The binder covered a largely helical surface of the flagellar secretion chaperone FliS, where a patch of nonpolar side chains lay between charged ones. It was a 93-residue minibinder that met this surface mainly through its third and fourth helices. All structures and changes in binding described here were computed predictions, and none was measured.

The target sequence was: MYQTGIHQALNQYRDAGARAEASDANPHRLIQMLFEGALERIAVARGAMQQGDKAVKGERISRAIDIVEGLRAHLDMEKGGDVAANLESLYEYMARRLMEANLRDDVAALDEVANLLREVKAGWDAIPEQLAAEAGRG

The starting binder sequence was: SKEVIALLKELLKKLKDLEESNDDEAHIALFNEIISMVEEEQEKAKKEGNINIYGFYEAALIIFRFVAKMKNKKRAHSIIMHSVETLLEEAER

This is the structural model for those sequences.
Amino acid sequence: MYQTGIHQALNQYRDAGARAEASDANPHRLIQMLFEGALERIAVARGAMQQGDKAVKGERISRAIDIVEGLRAHLDMEKGGDVAANLESLYEYMARRLMEANLRDDVAALDEVANLLREVKAGWDAIPEQLAAEAGRG
Amino acid sequence: SKEVIALLKELLKKLKDLEESNDDEAHIALFNEIISMVEEEQEKAKKEGNINIYGFYEAALIIFRFVAKMKNKKRAHSIIMHSVETLLEEAER
Repeated sequence: MYQTGIHQALNQYRDAGARAEASDANPHRLIQMLFEGALERIAVARGAMQQGDKAVKGERISRAIDIVEGLRAHLDMEKGGDVAANLESLYEYMARRLMEANLRDDVAALDEVANLLREVKAGWDAIPEQLAAEAGRG
Repeated sequence: SKEVIALLKELLKKLKDLEESNDDEAHIALFNEIISMVEEEQEKAKKEGNINIYGFYEAALIIFRFVAKMKNKKRAHSIIMHSVETLLEEAER
């Protein structure tokens, strides 16, 4: 559901014609890296929360929130389509839910956000790397 | 790509050096500097025909330009810094 916004934004990418050789640095990979970083920080926070390590838990959750805000900032809102707005709302929810998880030491809230991030990431990963790279030129 | 890694390392160093400042104007100046540094490397990638790296930088610039406009400059700094840190960590894996 929320993954539809990413697909529609990327469908506006242009065909680049001839392309440079494949690279491990491209616009599609940049977003994958942010998803992976957020998920890793949530996993560390989860373990820290269960061990009562409030300093590590708080630090990792704060970093995860910042990365989610980076994902939110990446959304191109110039068209203002309903799909892009829905994905922005989902990232906003994730950031708020992470703050709540930190306040209440709520492992289930961390798991909820991790699952939502995995769902959005799965949709992003399904987009062909070449198409996403072309769309980045927009 | 070692060019991307080198840029990200330089950006992170500059961001960490100003992390503790409460001077909004210093943060704004750094954001402009960081954006200019990425734009310069993006233009180089364009001239070399490296469409993938060009697009990588464009995605980063979208994030940086948007976040730099936030009123809370210290918060903006944190978001940019942790995004750069994450990108560097993942690029080095």

Each mutant was made from the baseline, the best design up to that point, and compared with it. All mutations were in the binder, and the residues they contacted belonged to FliS.

In A59L/M70R/S83V, the replaced Ala59 of helix 3 had rested on target Pro27 and Leu30. Loop residue Met70 had no stable partner, and Ser83 of helix 4 only grazed Leu34, Asp66 and Gly70. Against the starting baseline, the mutant won on predicted binding by a wide margin, and all three mutations were carried forward. Leu59 additionally reached target Ile31 and His74, Arg70 formed a salt bridge with Glu69, and Val83 remained marginal, while some packing elsewhere was lost. The charge pair and added nonpolar surface may both have helped, but their effects were not separated.

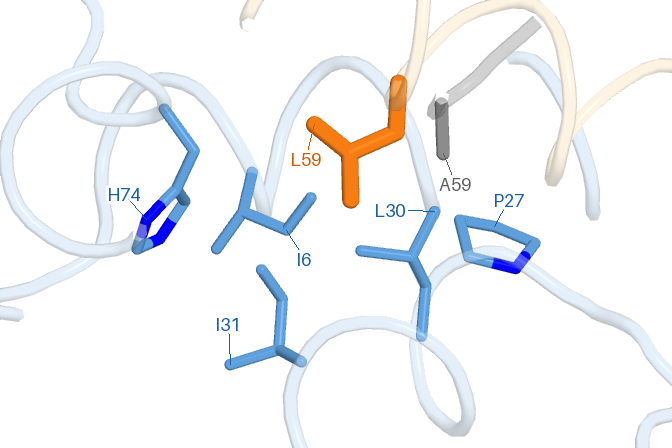
A59L is shown with the old side chain in gray, the new one in orange, and target residues including Pro27, Leu30, Ile31 and His74 in blue. In every panel, a dashed line is a polar contact in that particular model; the text follows the consensus of the predictions, so the two can differ.

I79K/T86S altered helix 4, where Ile79 had lain against target Asp66 and Glu69, and Thr86 against Leu34 and Ile67. The mutant was predicted to be a far poorer binder than the baseline. No reliable complex was obtained. Despite the nearby acids, lysine may have been a poor substitute for branched hydrocarbon packing, and serine lacked threonine's methyl group.

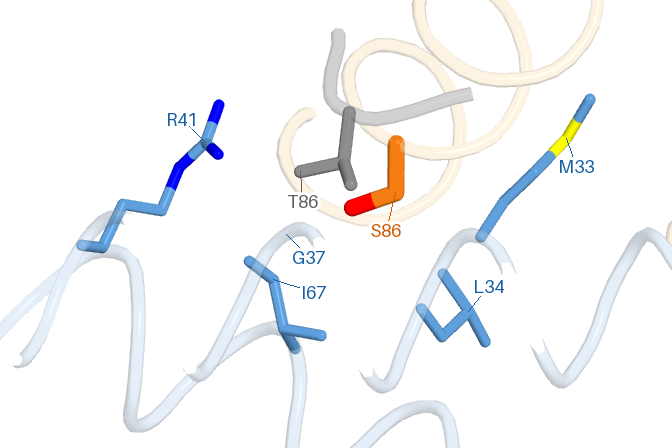
T86S is overlaid on the baseline pose beside target Leu34, Arg41 and Ile67.

V4I/E85Y/A91I replaced Glu85, which had formed a salt bridge with target Arg63, along with Val4 of helix 1 and Ala91 of helix 4, which had brushed Ala25 and Met33, respectively. Benchmarked against the baseline, it ranked lower for predicted binding. Ile4 settled onto target Ala25, but Tyr85 and Ile91 made only glancing contact. Losing the salt bridge probably outweighed the extra packing.

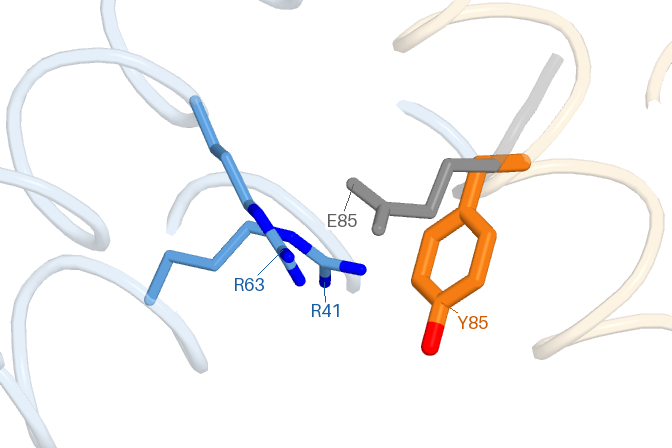
E85Y is shown with target Arg41 and Arg63.

I79K/E90D again removed the isoleucine lying on target Asp66 and Glu69, and shortened Glu90, which had touched Met33 near the like-charged Glu36. The mutant was predicted to associate far less readily than the baseline. Its placement on FliS was uncertain. The recurrence of I79K made that mutation the likelier cause, although it was never tested alone.

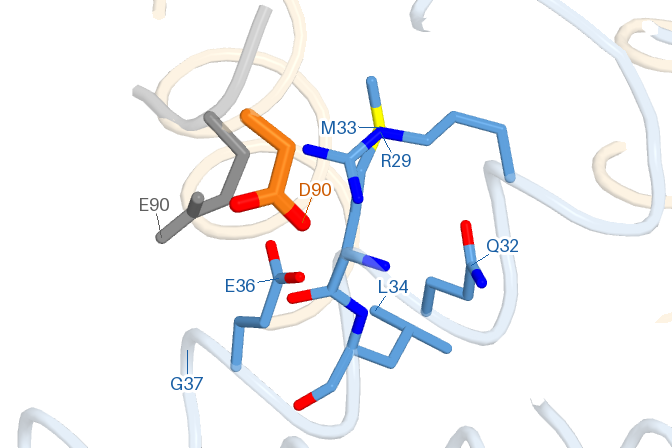
E90D is overlaid on the baseline pose near target Met33 and Glu36.

In F56H/F66A/E90F, Phe56 of helix 3 had covered target Ala25, Asn26 and Leu30, Phe66 had met Ala73, and Glu90 had met Met33. Against the baseline, the mutant lost heavily on predicted binding. His56 retained only target Leu30 and Ala66 scarcely reached Ala73, whereas Phe90 spread over Met33, Glu36 and Gly37. The gains, including a salt bridge from binder Arg93 to target Glu40, apparently could not replace the phenyl rings of helix 3.

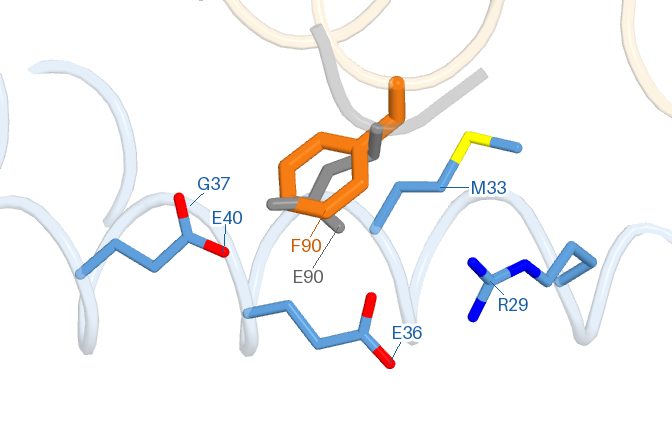
E90F is shown with target Met33, Glu36 and Gly37.

I62W/F66D/I79L changed Ile62, at the fringe of target Ala73 and His74, together with Phe66 on Ala73 and Ile79 on Asp66 and Glu69. It was expected to be a much poorer binder than the baseline. No dependable pose emerged, so the bulk of tryptophan, the charge replacing a ring and the altered branching of leucine all remained possible causes.

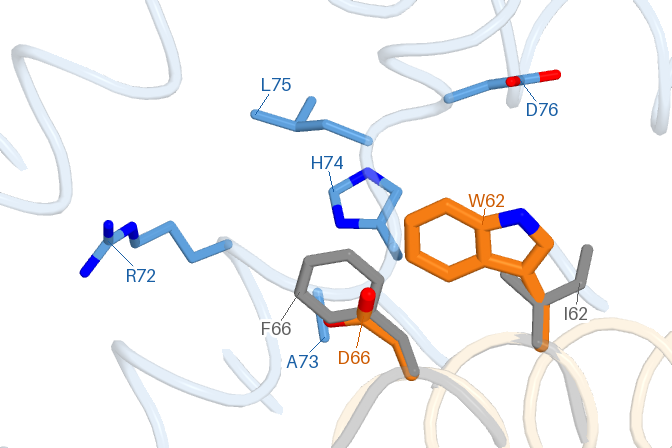
I62W/F66D is overlaid on the baseline pose beside target Ala73, His74 and Asp76.

H82D/T86V/E90A replaced His82, which had leaned on target Arg63 and Asp66 and hydrogen-bonded to the latter, as well as Thr86 on Leu34 and Ile67 and Glu90 on Met33. The mutant ranked about equally with the baseline for computed binding and was not retained. Asp82 kept its packing but brought a negative charge near target Asp66. Val86 added Gly37, and Ala90 held Met33 without the like-charge pairing with Glu36. Favorable and unfavorable changes may have cancelled.

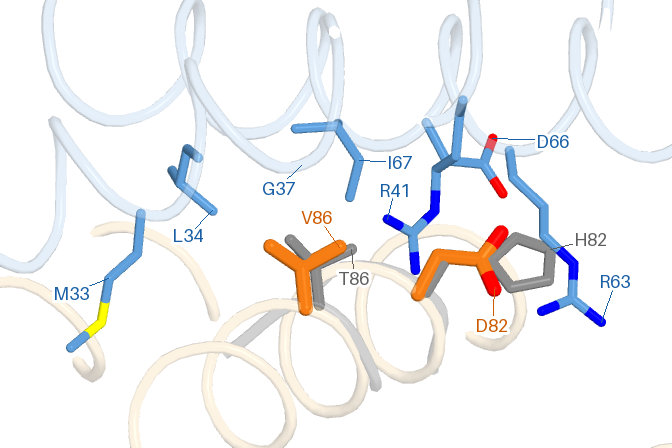
H82D/T86V is shown with target Leu34, Gly37, Arg63, Asp66 and Ile67.

F56I/V83N exchanged the ring covering target Ala25, Asn26 and Leu30 and the valine skimming Leu34, Asp66 and Gly70. Modelled association was far less favorable than for the baseline. The binder could not be placed with confidence. Isoleucine may have failed to reproduce the ring's broad face, and asparagine may have been too polar beside target Leu34.

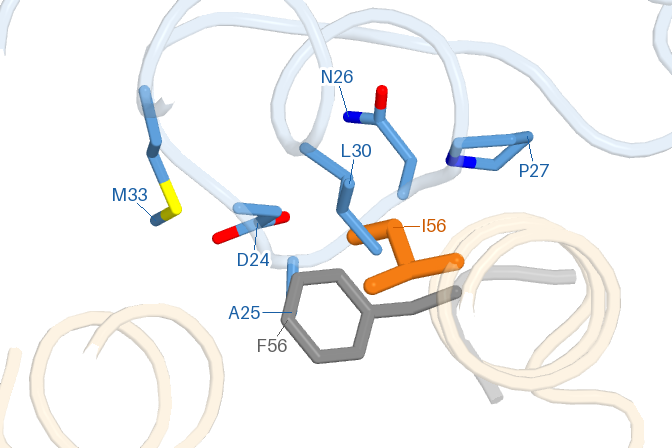
F56I is overlaid on the baseline pose near target Ala25, Asn26 and Leu30.

S78D/E85F altered polar contacts of helix 4, the hydrogen bond from Ser78 to target Asp66 and the salt bridge from Glu85 to Arg63. Against the baseline, it lost by a large margin on predicted binding. Both new side chains made little contact, although binder Arg93 paired with target Glu40. As with E85Y, an aromatic ring seemed a poor exchange for the charge pair, and Asp78 may also have been repelled by target Asp66.

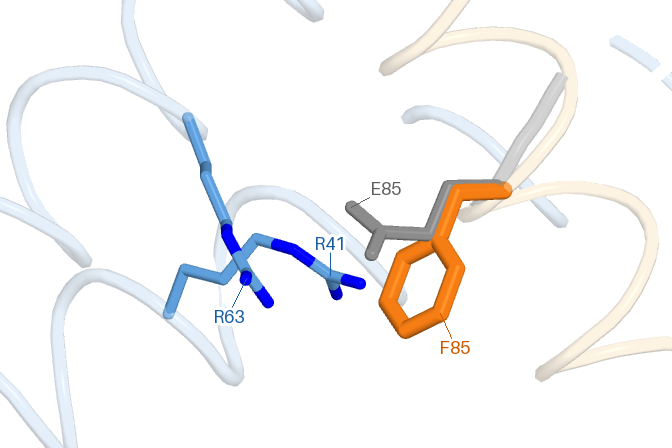
E85F is shown with target Arg41 and Arg63.

In I62D/L87Y/A91M, Leu87 had sat on target Leu30, Met33 and Leu34, while Ile62 had lightly touched Ala73 and His74, and Ala91 had grazed Met33. The mutant was predicted to bind far more poorly than the baseline. Tyr87 kept the same partners and Met91 engaged target Ala25 and Met33, but Asp62 made no lasting contact and binder Leu59 lost Ile31. The contacts did not explain so large a drop, though tyrosine's size and hydroxyl may have suited the nonpolar patch badly.

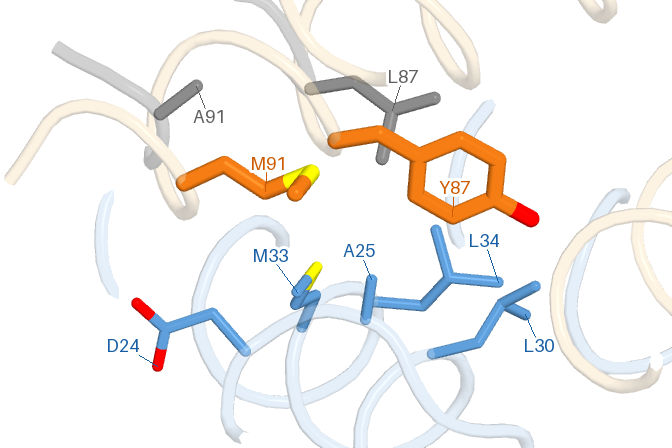
L87Y/A91M is shown with target Ala25, Leu30, Met33 and Leu34.

L59A/H82S restored alanine where Leu59 had contacted target Pro27, Leu30, Ile31 and His74, and replaced the histidine lying on Arg63 and Asp66. Benchmarked against the baseline, it ranked higher for predicted binding, and both mutations were carried forward. Ser82 hydrogen-bonded to both target Arg63 and Asp66. Ala59 kept only Pro27 and Leu30, but binder Phe56, Ile62 and Ile63 gained packing on target Met33, His74 and Gly70, respectively. Smaller side chains may have let the helices seat more closely, suggesting that Leu59 had not been essential to the earlier gain.

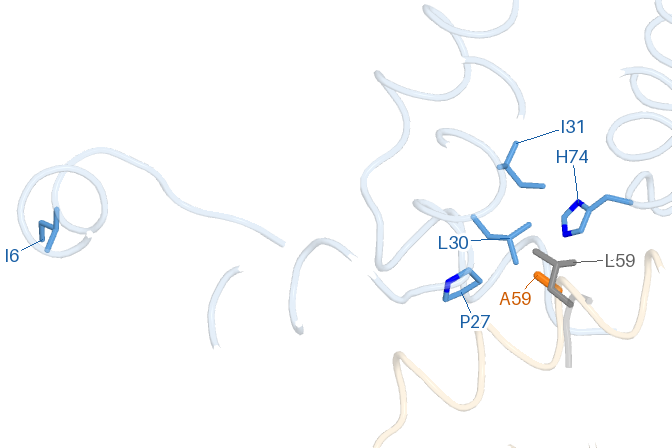
L59A is shown with target Pro27, Leu30, Ile31 and His74.

T86D/E89D changed the partners of target Arg41. Thr86 had hydrogen-bonded to it in the new baseline while resting on Leu34 and Ile67, and Glu89 had formed a salt bridge with it. The mutant was predicted to associate much less readily than the baseline. No trustworthy pose resulted. A carboxylate against nonpolar residues was probably costly, and the shorter Asp89 may have fallen short of the arginine.

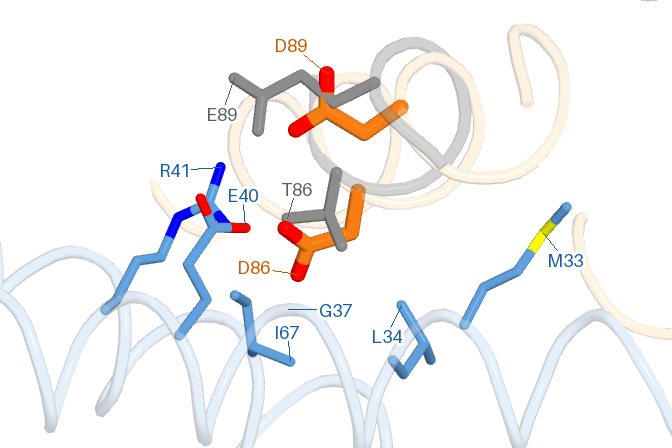
T86D/E89D is overlaid on the baseline pose beside target Leu34, Glu40, Arg41 and Ile67.

F56L/S82D/T86V replaced Phe56 on target Ala25, Asn26, Leu30 and Met33, Ser82 bonded to Arg63 and Asp66, and Thr86 bonded to Arg41. Against the baseline, it lost heavily on computed binding. Leu56 held only target Leu30. Asp82 and Val86 still packed but formed none of those hydrogen bonds, and Asp82 lay near the like-charged target Asp66. Since Asp82 and Val86 had appeared in an earlier tie, suspicion fell on F56L, although losing Ser82 may also have mattered.

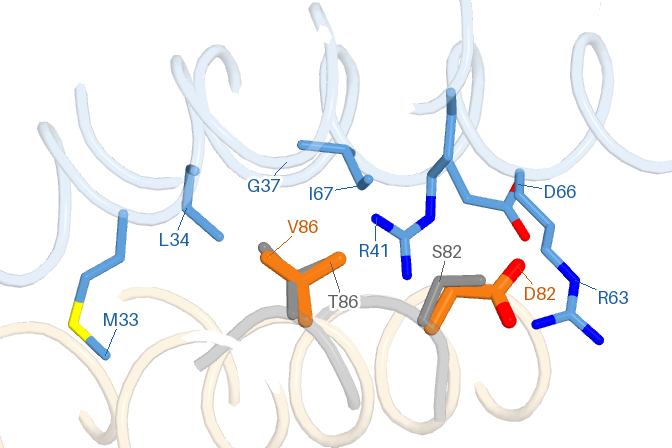
S82D/T86V is shown with target Leu34, Arg41, Arg63 and Asp66.

In A60L/F66Y/E90V, Ala60 had just reached target Leu30, Phe66 had rested on Ala73, and Glu90 had touched Met33 near Glu36 and Glu40. Predicted binding was on par with the baseline, which was kept. Leu60 packed against target Leu30, Tyr66 retained Ala73 and hydrogen-bonded to Asp76, and Val90 held Met33 without a charge. These gains may have been offset as binder Phe56 lost target Met33 and Ala59 lost Leu30.

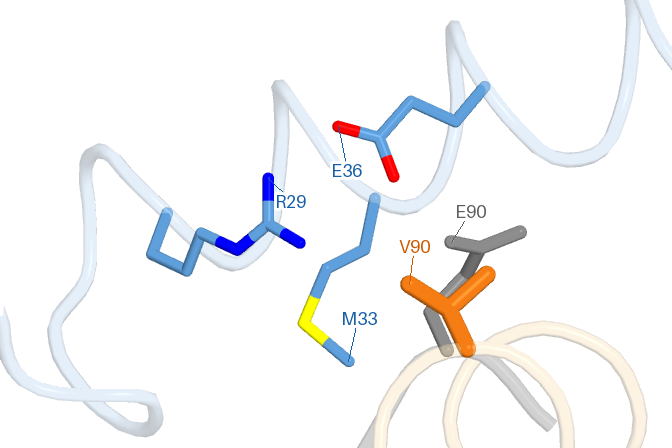
E90V is shown near target Arg29, Met33 and Glu36, with the baseline binder overlaid on the mutant pose.

F56L/T86V/E90A altered the ring spanning target Ala25, Asn26, Leu30 and Met33, the threonine on Leu34, Arg41 and Ile67, and the glutamate on Met33. It ranked far below the baseline for predicted binding. Leu56 kept only target Leu30 and Met33, Val86 packed more widely but lost the Arg41 hydrogen bond, and Ala90 stayed on Met33. Binder Leu87 also lost Leu34. F56L again seemed the likeliest cause, as every replacement of Phe56 had accompanied a large decline.

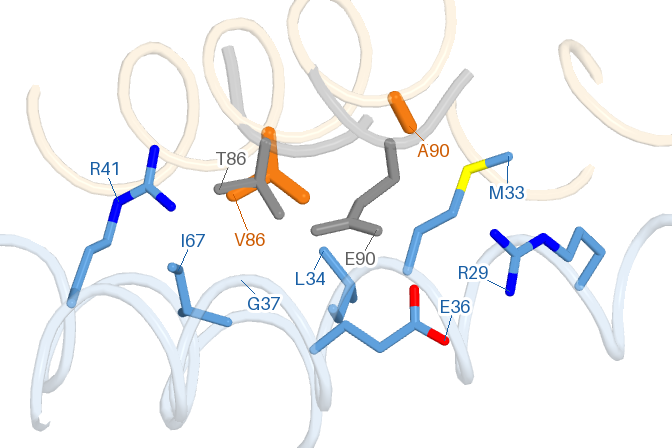
T86V/E90A is shown with target Met33, Leu34, Glu36, Arg41 and Ile67.

S1W/A60F/I63L enlarged Ser1, loosely beside target Asp24 and Ala25, and Ala60, at the edge of Leu30, and reshaped Ile63, which had covered Gly70, Ala73 and His74. The mutant was expected to associate far less readily than the baseline. Trp1 and Phe60 packed against those neighbors, but Leu63 retained only target Gly70, while binder Phe56 lost Asn26 and Ile62 lost His74. Added bulk or altered branching may have disturbed the seating of helix 3.

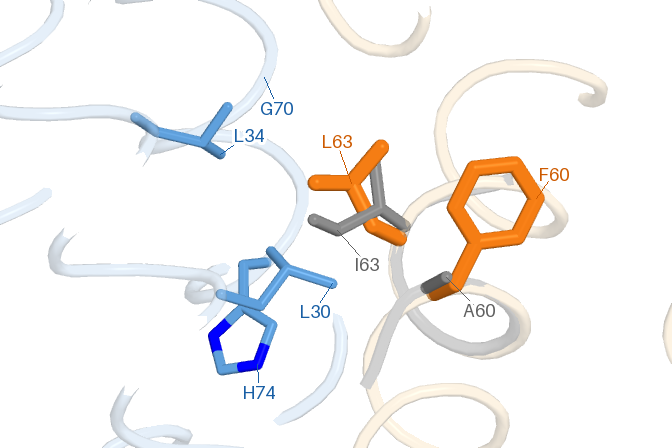
A60F/I63L is shown near target Leu30, Gly70 and His74, with the baseline binder overlaid on the mutant pose.

G55M/I79N/T86Y replaced Gly55, which had grazed target Pro27, Ile79 on Asp66 and Glu69, and Thr86 on Leu34, Arg41 and Ile67. Against the baseline, it lost by a wide margin on predicted binding. The complex was too uncertain to assign contacts. Methionine and tyrosine may have crowded the interface, and asparagine may have sacrificed the packing of Ile79.

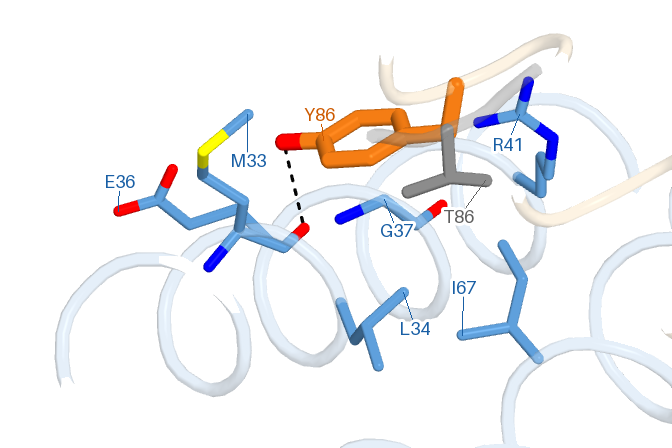
T86Y is shown with target Leu34, Gly37, Arg41 and Ile67.

The best design overall came from L59A/H82S and differed from the start by M70R/H82S/S83V. It ranked far above the start for predicted binding, with a confidently modelled interface.

Its sequence was: SKEVIALLKELLKKLKDLEESNDDEAHIALFNEIISMVEEEQEKAKKEGNINIYGFYEAALIIFRFVAKRKNKKRAHSIIMSVVETLLEEAER

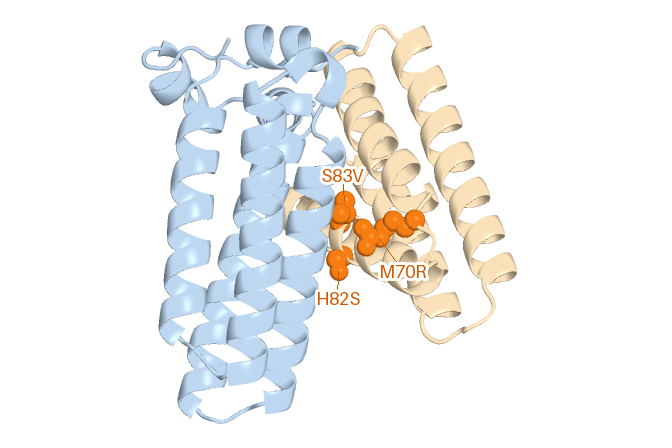
The whole final complex is shown with FliS in pale blue, the binder in pale orange, and side chains differing from the start as orange spheres.

Taken together, the predictions favored a binder with Phe56 and Leu87 on the nonpolar patch around target Leu30 and Met33, branched isoleucines at 63 and 79, and an aromatic ring at 66 over target Ala73. They favored a compact, uncharged residue at 86, where threonine could both pack and bond to target Arg41, and small side chains at 59 and 82 in combination. Around this core, the preferred design paired binder Arg70 with target Glu69, Arg75, Ser78 and Ser82 with target Asp66, and Glu89 with target Arg41, and kept Glu85. Position 90 appeared to tolerate alanine or valine.

Because mutations always came in groups, these assignments remained inferences. The predictions argued against replacing Phe56 or Ile79, putting aromatic rings at 85, 86 or 87, and introducing aspartate at 62, 66, 78 or 86, where the binder faced nonpolar or already acidic parts of FliS.